# Mutating a nanobody against Pal

The target is the peptidoglycan-associated lipoprotein Pal from a Nitrospirota bacterium.

Target sequence: MKAEEPVMAKAEPKKVETIPVKEITEAKSSQFGNIHFDFDKYTIREDAKPTLKSIADWLIKNRDAKMILEGHCDDRGTNEYNLALGEKRAKSARDYIVSAGVTKNRLDTISYGEEKPLCKEQTEDCYQKNRRVEFVSGKAGK

Starting nanobody, numbered sequentially along the chain: DVQLQASGGGSVQAGGSLRLSCVASQNISDIDKIGWYRQVPGSQRERVALIGRFAIVIAGSVEGRFTISRDNAKNSIYLQMNNLKPEDSAVYYCRADGDGPYWGQGTQVTVSS

Predicted structure:
């Protein structure tokens, strides 16, 4: 195993700092509710479409707004499997919003898998609450 | 298809710092999400940090100690690791999301007490 030294010798005057939008301090799940998914699926349900359309319309109207789509799962399956499933759920929601006219660069997806449950009971009511995408909006400092 | 080149690992005493770099073969602005994972032998890879277009996720175990950043001009992301602890010892991997997950080669970080 070898550690390689980074590319050397550029002494570049232009250091580009990330503008962290992790500071979406005003951004919360605002007027938009969560959307939900069936067990082990990431297809957009019919009951989610009005919410996604409303989000898309709001983003079109509010051109300085950005949206983070957070994918979640119930606790059945491995952590790794659910991280991937949550990402697919978030991407499905993103793709719907993009198809409604929002540019992709206004949207980020994040998966939390099963790591941020809303409830912990081993009941279908709780599982359904956890199988969701949450929407966090905010304004980038850019 | 994205190729990722991770570097900057090494050995350091507890309390020290290291900076990892990951260079991408494509414009990093074309990559949806990119970040760092780490793996201790016998365990699953653990997500350490992600950076998207504007969202940043930091694992709770390293919050306040690690910072992820991006330099689009150099097609690079960085993981600044401060106040390192022995439990941070692992192989660190850069990963990009796109049409599929793309992984770089690992770089070893070893923190001695």
């Amino acid at each position: 195993m070898k550690a390689e030294e980074p590319v050397m010798a550029k002494a570049e005057p232009k250091k580009v700092e990330t503008i962290p939008v992790k500071e979406i301090t005003e951004a919360k799940s605002s007027q938009f509710g969560n959307i939900h998914f069936d067990f082990d699926k990431y297809t957009i349900r019919e009951d989610a479409k009005p919410t996604l359309k409303s989000i898309a319309d709001w983003l079109i109207k509010n051109r300085d707004a950005k949206m983070i789509l957070e994918g979640h799962c119930d606790d059945r399956g491995t952590n790794e499997y659910n991280l991937a499933l949550g990402e697919k759920r978030a991407k499905s929601a993103r793709d719907y919003i993009v198809s409604a006219g929002v540019t992709k660069n206004r949207l980020d997806t994040i998966s939390y898998g099963e790591e941020k449950p809303l409830c912990k009971e081993q009941t279908e009511d709780c599982y359904q609450k956890n199988r969701r995408v949450e929407f966090v909006s905010g304004k980038a400092g850019k | 298809d994205v190729q990722l080149q991770a570097s900057g690992g090494g050995s350091v005493q507890a309390g020290g710092s290291l900076r990892l770099s990951c260079v991408a073969s494509q414009n990093i602005s074309d990559i949806d999400k990119i970040g760092w994972y780490r793996q201790v032998p016998g365990s699953q890879r653990e997500r350490v940090a992600l950076i998207g277009r504007f969202a940043i996720v930091i694992a709770g175990s390293v919050e306040g100690r690690f910072t992820i950043s991006r330099d689009n001009a150099k097609n690079s992301i960085y993981l600044q690791m401060n106040n390192l602890k022995p439990e941070d010892s692992a192989v660190y991997y850069c990963r990009a999301d796109g049409d599929g997950p793309y992984w770089g080669q690992g770089t070893q970080v070893t923190v001695s007490s």

Nothing here comes from binding measurements; every structure and outcome is a prediction.

Suppose the binder takes Ile56Val and Val57Pro in CDR2, where Ile56 rests against target Lys22 and Val57 against target Ile110. Would that be an upgrade?

Result: No, a predicted downgrade. The binder shifts, and Val56 meets target Glu23 instead. Pro57 keeps the Ile110 contact, but proline's rigid backbone may suit this loop poorly.

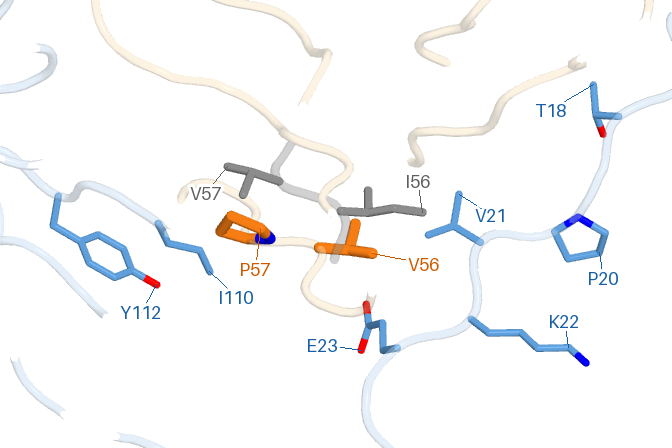
Val57Pro and Ile56Val near target Lys22, Glu23 and Ile110, with old side chains gray, new ones orange and target residues blue. Each close-up shows one of several predicted models, with close polar atoms joined by dashes; only those that persist from model to model count as bonds in the text.

Binder Asp32, in CDR1, forms salt bridges with target Arg94 and Lys104, while Ile58 has no lasting contact. How does Asp32Asn with Ile58Gln stack up against the best design so far?

Result: Behind it in predicted binding. The pose moves, Asn32 only grazes the target, and Gln58 stays unengaged. Losing the charge that paired with two basic residues is the likely cost.

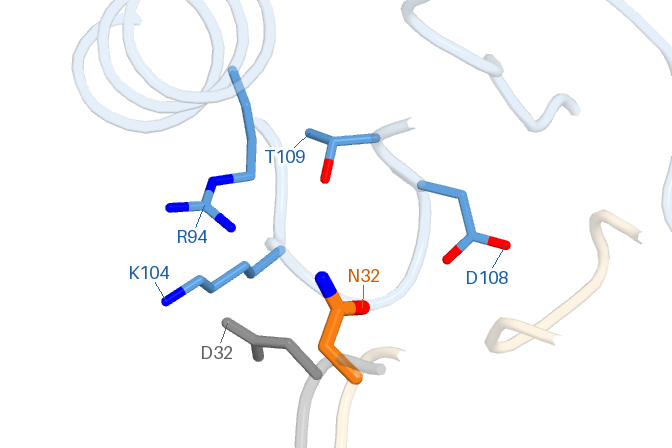
Asp32Asn beside target Arg94 and Lys104.

Binder Phe54 lies against target Lys66, Met67, Ile68 and Arg106 through Asp108. Could Phe54Asn, with Asp32Trp and Ile56Gln at the salt-bridge and Lys22 contacts, tighten the hold?

Result: No, the predicted hold is far looser, and no reliable pose emerges. Removing an acid and two hydrophobic side chains together probably takes away too much.

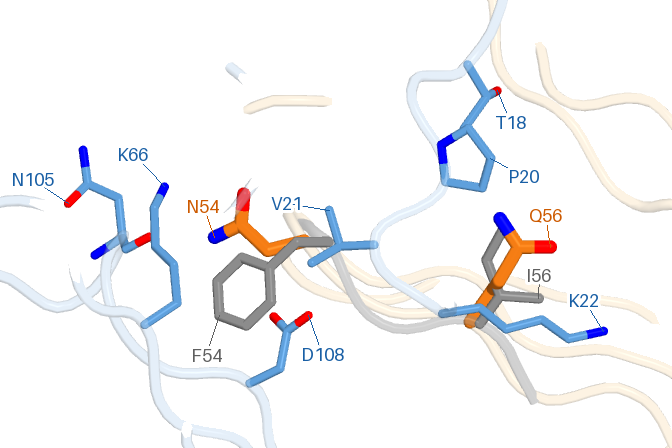
Phe54Asn and Ile56Gln overlaid on the earlier pose, near target Lys22, Lys66 and Asp108.

Suppose those same binder positions receive Asp32Ser, Phe54Tyr and Ile56Met. What would happen to binding?

Result: It is predicted to weaken greatly. In a shifted pose, Tyr54 hydrogen-bonds to the backbone of target Asn105 and Met56 touches target Val21. Ser32 holds nothing, so the missing salt bridges may again contribute.

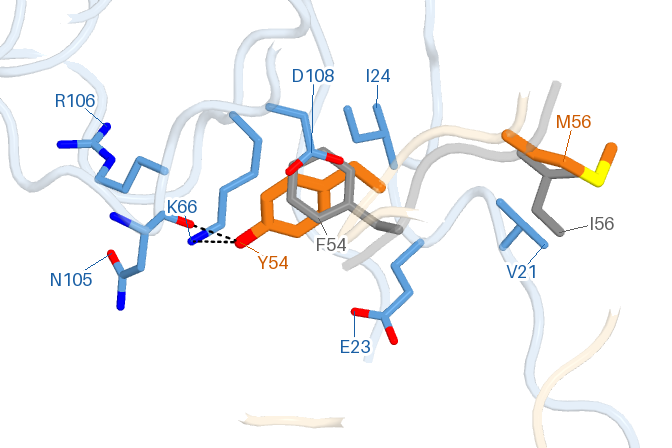
Phe54Tyr and Ile56Met near target Val21, Lys66 and Asn105.

Binder Gly52 just brushes target Asp108, Ala55 touches target Ile68 and Asp108, and Ile58 is free. How does predicted affinity change with Gly52Leu, Ala55Arg and Ile58Tyr?

Result: It rises, and this mutant becomes the best design so far. The binder resettles with Leu52 against target Asp108 and Ile110. Arg55 keeps the Ile68 contact, forms a salt bridge with target Glu70 and hydrogen-bonds to target Tyr112, while Tyr58 stays free. Filling space and pairing charges plausibly both help, though their shares are unknown.

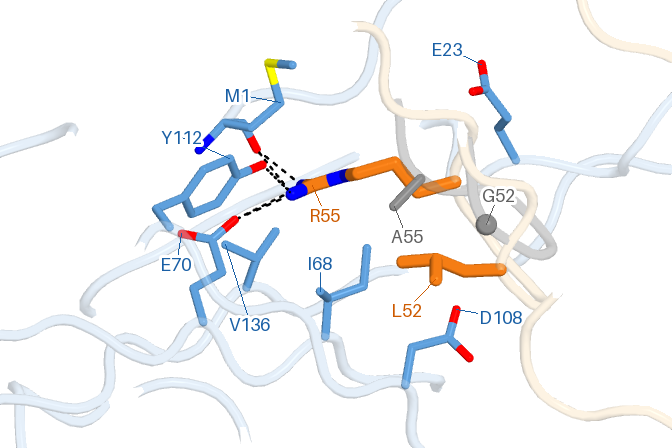
Ala55Arg and Gly52Leu near target Ile68, Glu70, Asp108 and Tyr112.

Binder Ser29 has no stable partner, and Asp97 in CDR3 sits near the like charge of target Glu87. Would Ser29Asp with Asp97Asn be an upgrade?

Result: No, more of a wash in the prediction, so neither is kept. Asp29 stays free and Asn97 grazes target Lys91. Removing the acid may ease repulsion from Glu87 while sacrificing attraction to Lys91.

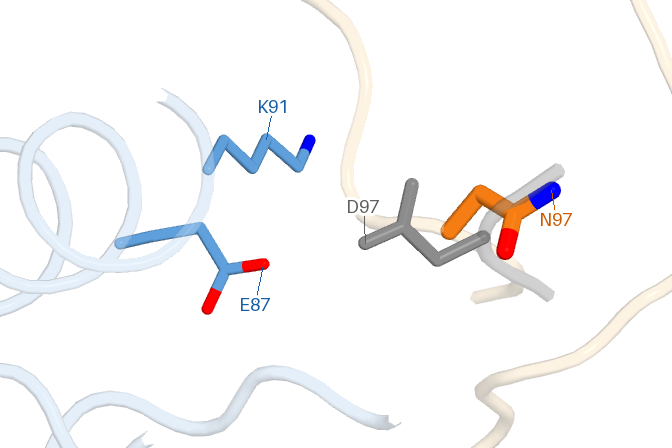
Asp97Asn beside target Glu87 and Lys91.

Binder Lys33 forms a salt bridge with target Glu87 and hydrogen bonds with target Thr109. How does Lys33Ser, paired with Ser29Asp at that free position, compare with the best design so far?

Result: Ahead of it in predicted binding, and both mutations are carried forward. Neither new residue holds the target, but binder Asp32 re-establishes its salt bridges with target Arg94 and Lys104. Perhaps a less positive CDR1 settles better beside those basic residues.

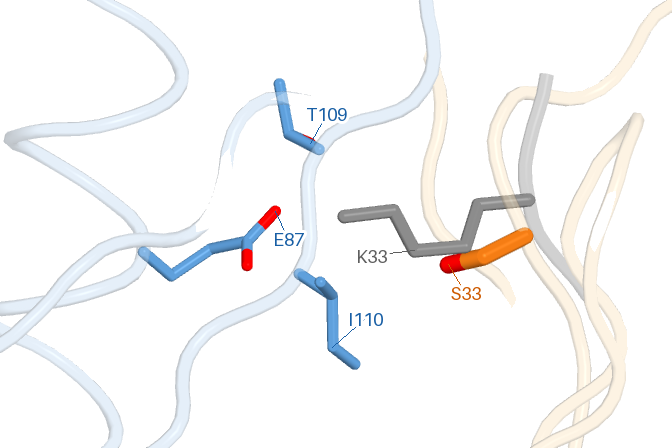
Lys33Ser near target Glu87 and Thr109.

Binder Asp32, Arg55 and Asp97 now pair with target Arg94 and Lys104, Glu70, and Lys91, respectively. Could Asp32Glu, Arg55Glu and Asp97Ser tighten the hold?

Result: No, the predicted hold is much looser, with no trustworthy pose. All three pairings are disturbed, and an acid at 55 would plausibly be repelled by target Glu70.

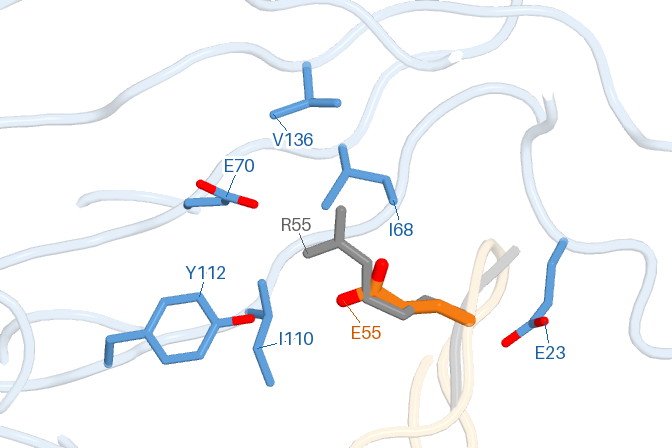
Arg55Glu overlaid on the earlier pose, near target Ile68, Glu70 and Tyr112.

Binder Leu52 covers target Asp108 and Ile110, while Phe54 nestles among target Ile24, Lys66 and Arg106 through Asp108. What would Leu52Asp with Phe54Ser do to binding?

Result: It is expected to weaken sharply, and the binder cannot be placed with confidence. The pair strips away hydrophobic bulk and probably puts an acid against target Asp108.

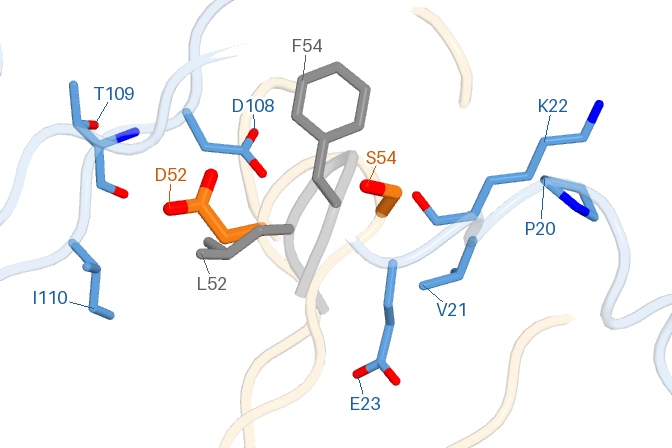
Phe54Ser and Leu52Asp overlaid on the earlier pose, near target Asp108 and Ile110.

Binder Ile51 skims target Val21, and Arg53 touches target Asn105 and hydrogen-bonds with Leu107 and Asp108. How does predicted affinity respond to Ile51Glu and Arg53Thr?

Result: It falls steeply. Glu51 finds no partner, and Thr53 holds only target Asp108. As the pose shifts, binder Phe54 loses target Ile24 backbone bonding and Asp32 loses target Lys104, suggesting the disturbance spreads to neighboring anchors.

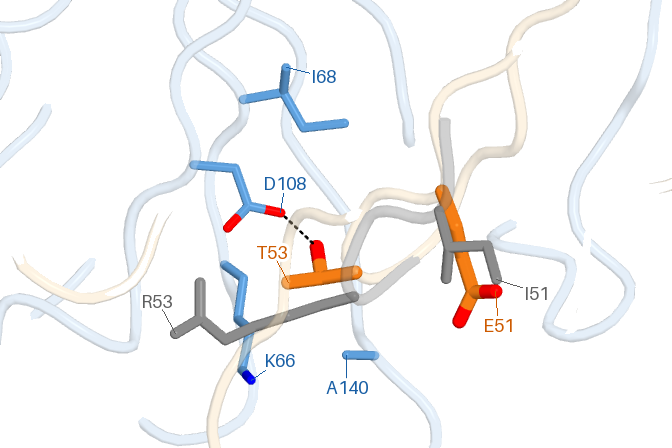
Arg53Thr and Ile51Glu near target Lys66 and Asp108, with the old binder overlaid on the new pose.

Suppose someone swaps in Phe54Leu and Arg55Glu, replacing the binder's ring beside target Lys66 and its partner for target Glu70. Would that be an upgrade?

Result: No, a large predicted downgrade. The binder moves and Glu55 pairs with target Lys66, while Leu54 lacks the contact with target Ile24. The new salt bridge apparently cannot replace what is lost.

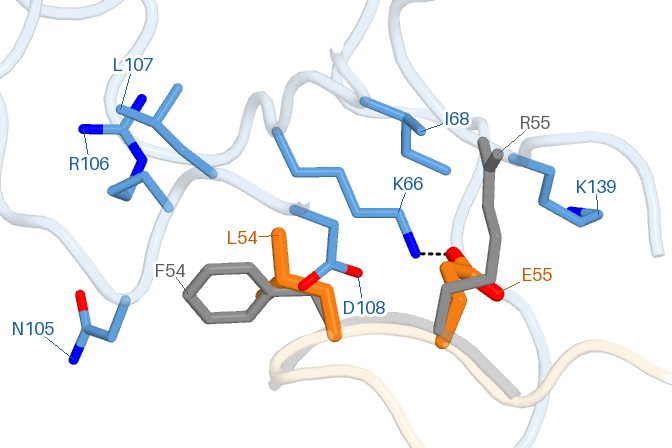
Phe54Leu and Arg55Glu near target Lys66, Ile68 and Asp108, with the old binder overlaid on the new pose.

Neither Ile31 nor Gly100 of the binder has a lasting target contact. How does Ile31Leu with Gly100Asn stack up against the best design so far?

Result: Roughly level in predicted binding, and not retained. Both new residues stay off the target, which probably explains the small effect.

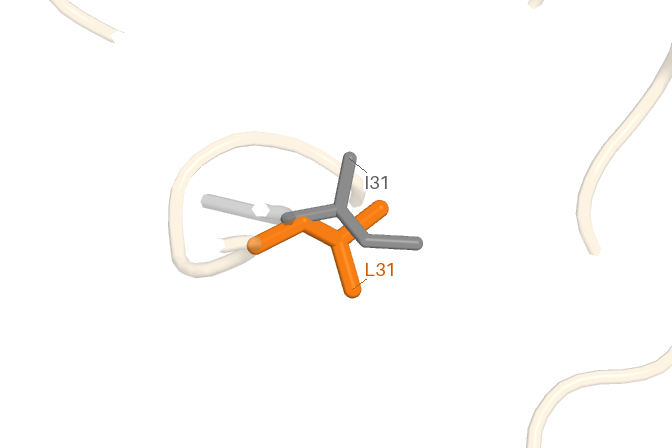
Ile31Leu, with no target residue near enough to draw.

Binder Ile51 skims target Val21, while Arg53 and Phe54 both bond to target Asp108 through their backbones. Could Ile51Val, Arg53Tyr and Phe54Asp give a tighter hold?

Result: No, a far looser one is predicted, without a dependable pose. An acid replacing the ring so near target Asp108 is one likely problem.

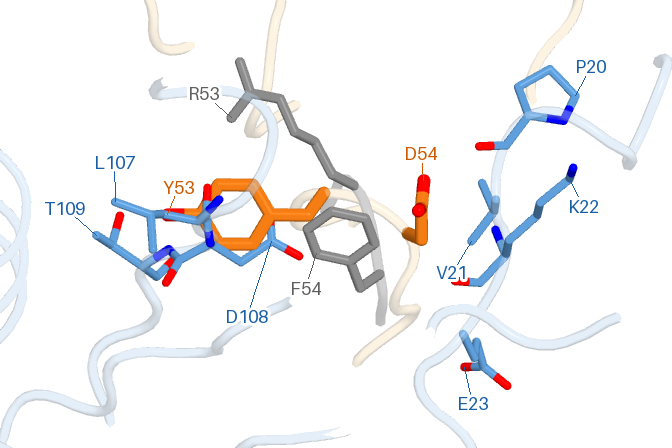
Phe54Asp and Arg53Tyr overlaid on the earlier pose, near target Leu107 and Asp108.

Binder Leu52 leans on target Asp108 and Ile110, Ile56 on target Val21 and Glu23, and Asp97 pairs with target Lys91. What would Leu52Ser, Ile56Arg and Asp97His do to binding?

Result: It is predicted to weaken. Ser52 hydrogen-bonds to target Asp108, Arg56 pairs with target Glu23, and His97 touches target Glu87. These gains seem not to repay the lost contacts with Ile110, Val21 and Lys91.

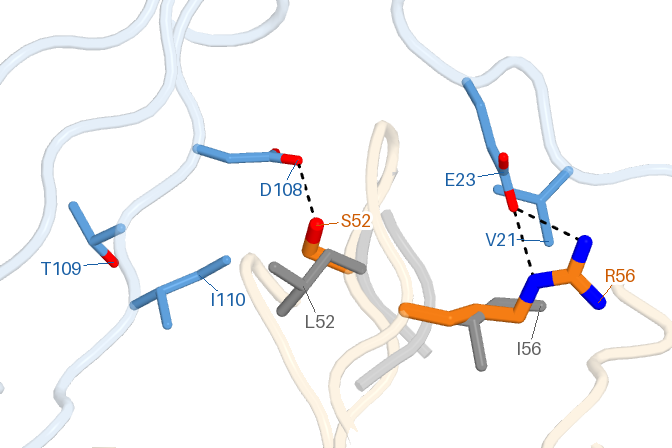
Leu52Ser and Ile56Arg near target Val21, Glu23, Asp108 and Ile110.

Binder Arg53 and Phe54 together cover target Asn105 through Asp108. What change in predicted affinity follows Arg53Gln with Phe54Leu?

Result: It drops a long way, and no convincing pose remains. Leucine preserves hydrophobic character, so the ring's shape, the arginine, or both may matter.

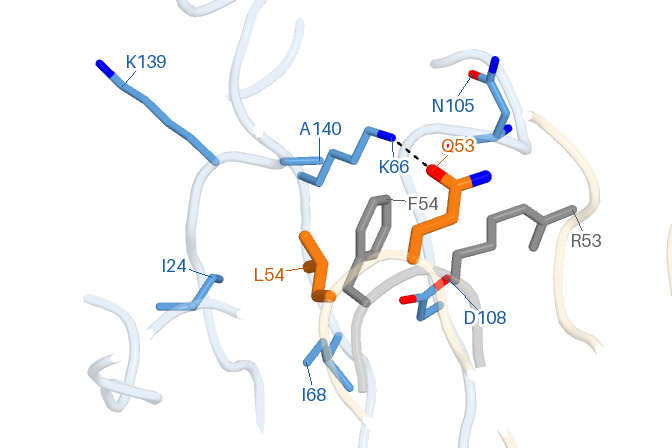
Phe54Leu and Arg53Gln near target Ile24, Lys66 and Asp108.

Binder Arg53 lies against target Asn105, Arg55 pairs with target Glu70, and Ile56 touches target Val21. Would Arg53Asn, Arg55Gly and Ile56Ala be an upgrade?

Result: No, a severe predicted downgrade, with the binder's placement uncertain. Phe54 remains, but apparently cannot hold the loop once these neighbors shrink.

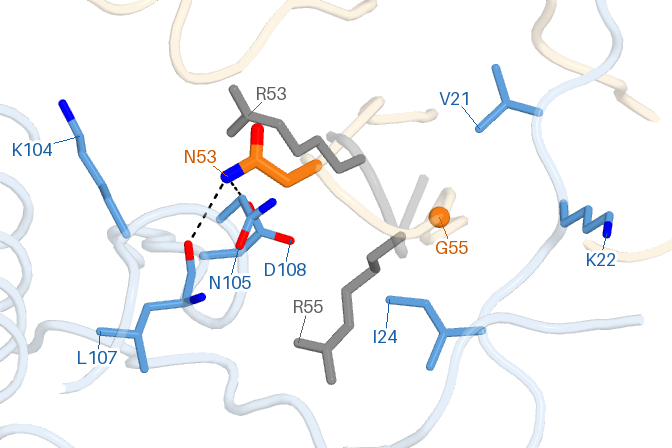
Arg53Asn and Arg55Gly overlaid on the earlier pose, near target Asn105 and Asp108.

Binder Leu52, Phe54 and Ile56 touch target Ile110, Ile24 and Val21, respectively. How does the Leu52Thr, Phe54Tyr and Ile56Val mutant compare with the best design so far?

Result: Behind it in predicted binding. Those contacts survive, and Thr52 and Tyr54 add hydrogen bonds to target Asp108 and Asn105. However, binder Arg53 and Arg55 lose theirs to target Leu107 and Tyr112, so the loop may fit less well overall.

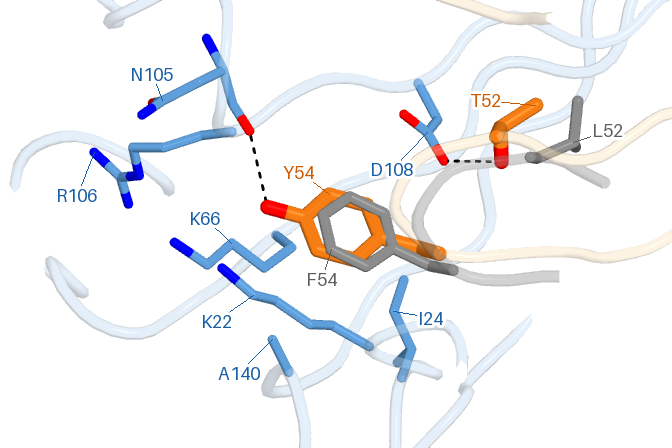
Phe54Tyr and Leu52Thr near target Ile24, Asn105 and Asp108.

Binder Gly98 and Pro101, in CDR3, have no persistent target contacts. Could Gly98Asp and Pro101Asp tighten the hold?

Result: Yes, a tighter hold is predicted, and both are kept. Neither acid engages the target steadily, but binder Asp99 gains a salt bridge with target Lys104 and Arg45 a backbone hydrogen bond to target Glu80, while Arg53 gives up some contacts. The effect seems indirect, perhaps through loop shape or overall charge.

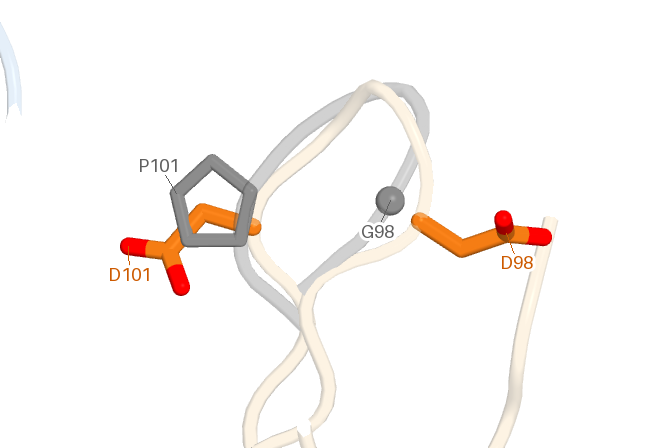
Gly98Asp and Pro101Asp, with no target residue near enough to draw.

This mutant is the best overall, with a confidently modelled interface and far better predicted binding than the start. It carries Ser29Asp, Lys33Ser, Gly52Leu, Ala55Arg, Ile58Tyr, Gly98Asp and Pro101Asp.

Final sequence: DVQLQASGGGSVQAGGSLRLSCVASQNIDDIDSIGWYRQVPGSQRERVALILRFRIVYAGSVEGRFTISRDNAKNSIYLQMNNLKPEDSAVYYCRADDDGDYWGQGTQVTVSS

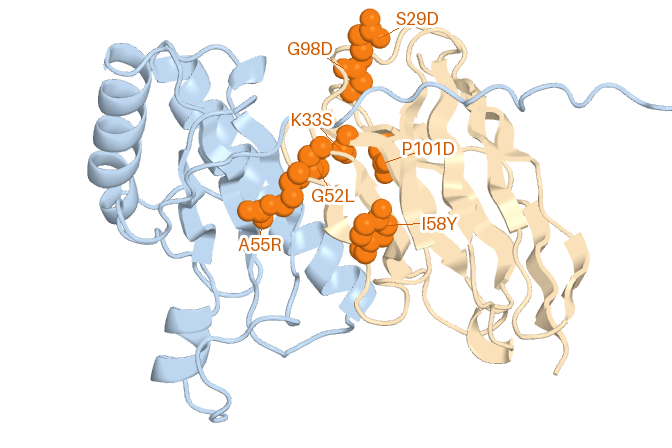
The final complex, with the target pale blue, the binder pale orange and the changed side chains as orange spheres.

The predictions favor a binder whose CDR2 lies along the target strand around Asp108, held by backbone hydrogen bonds from Arg53 and Phe54. They favor phenylalanine at 54, hydrophobic residues at 52, 56 and 57 for target Ile110 and Val21, and arginine at 55 for target Glu70 and Tyr112. Binder aspartates at 32, 97 and 99 suit target Arg94, Lys104 and Lys91, while framework residues 44, 45 and 47 add contacts around target Glu80 and Ser111.

The predictions disfavor replacing binder Asp32, Arg53 or Phe54, placing acids at 51, 52, 54 or 55, and trading hydrophobic contacts for extra polar bonds. Because every mutant combines mutations, these preferences remain inferences about individual positions.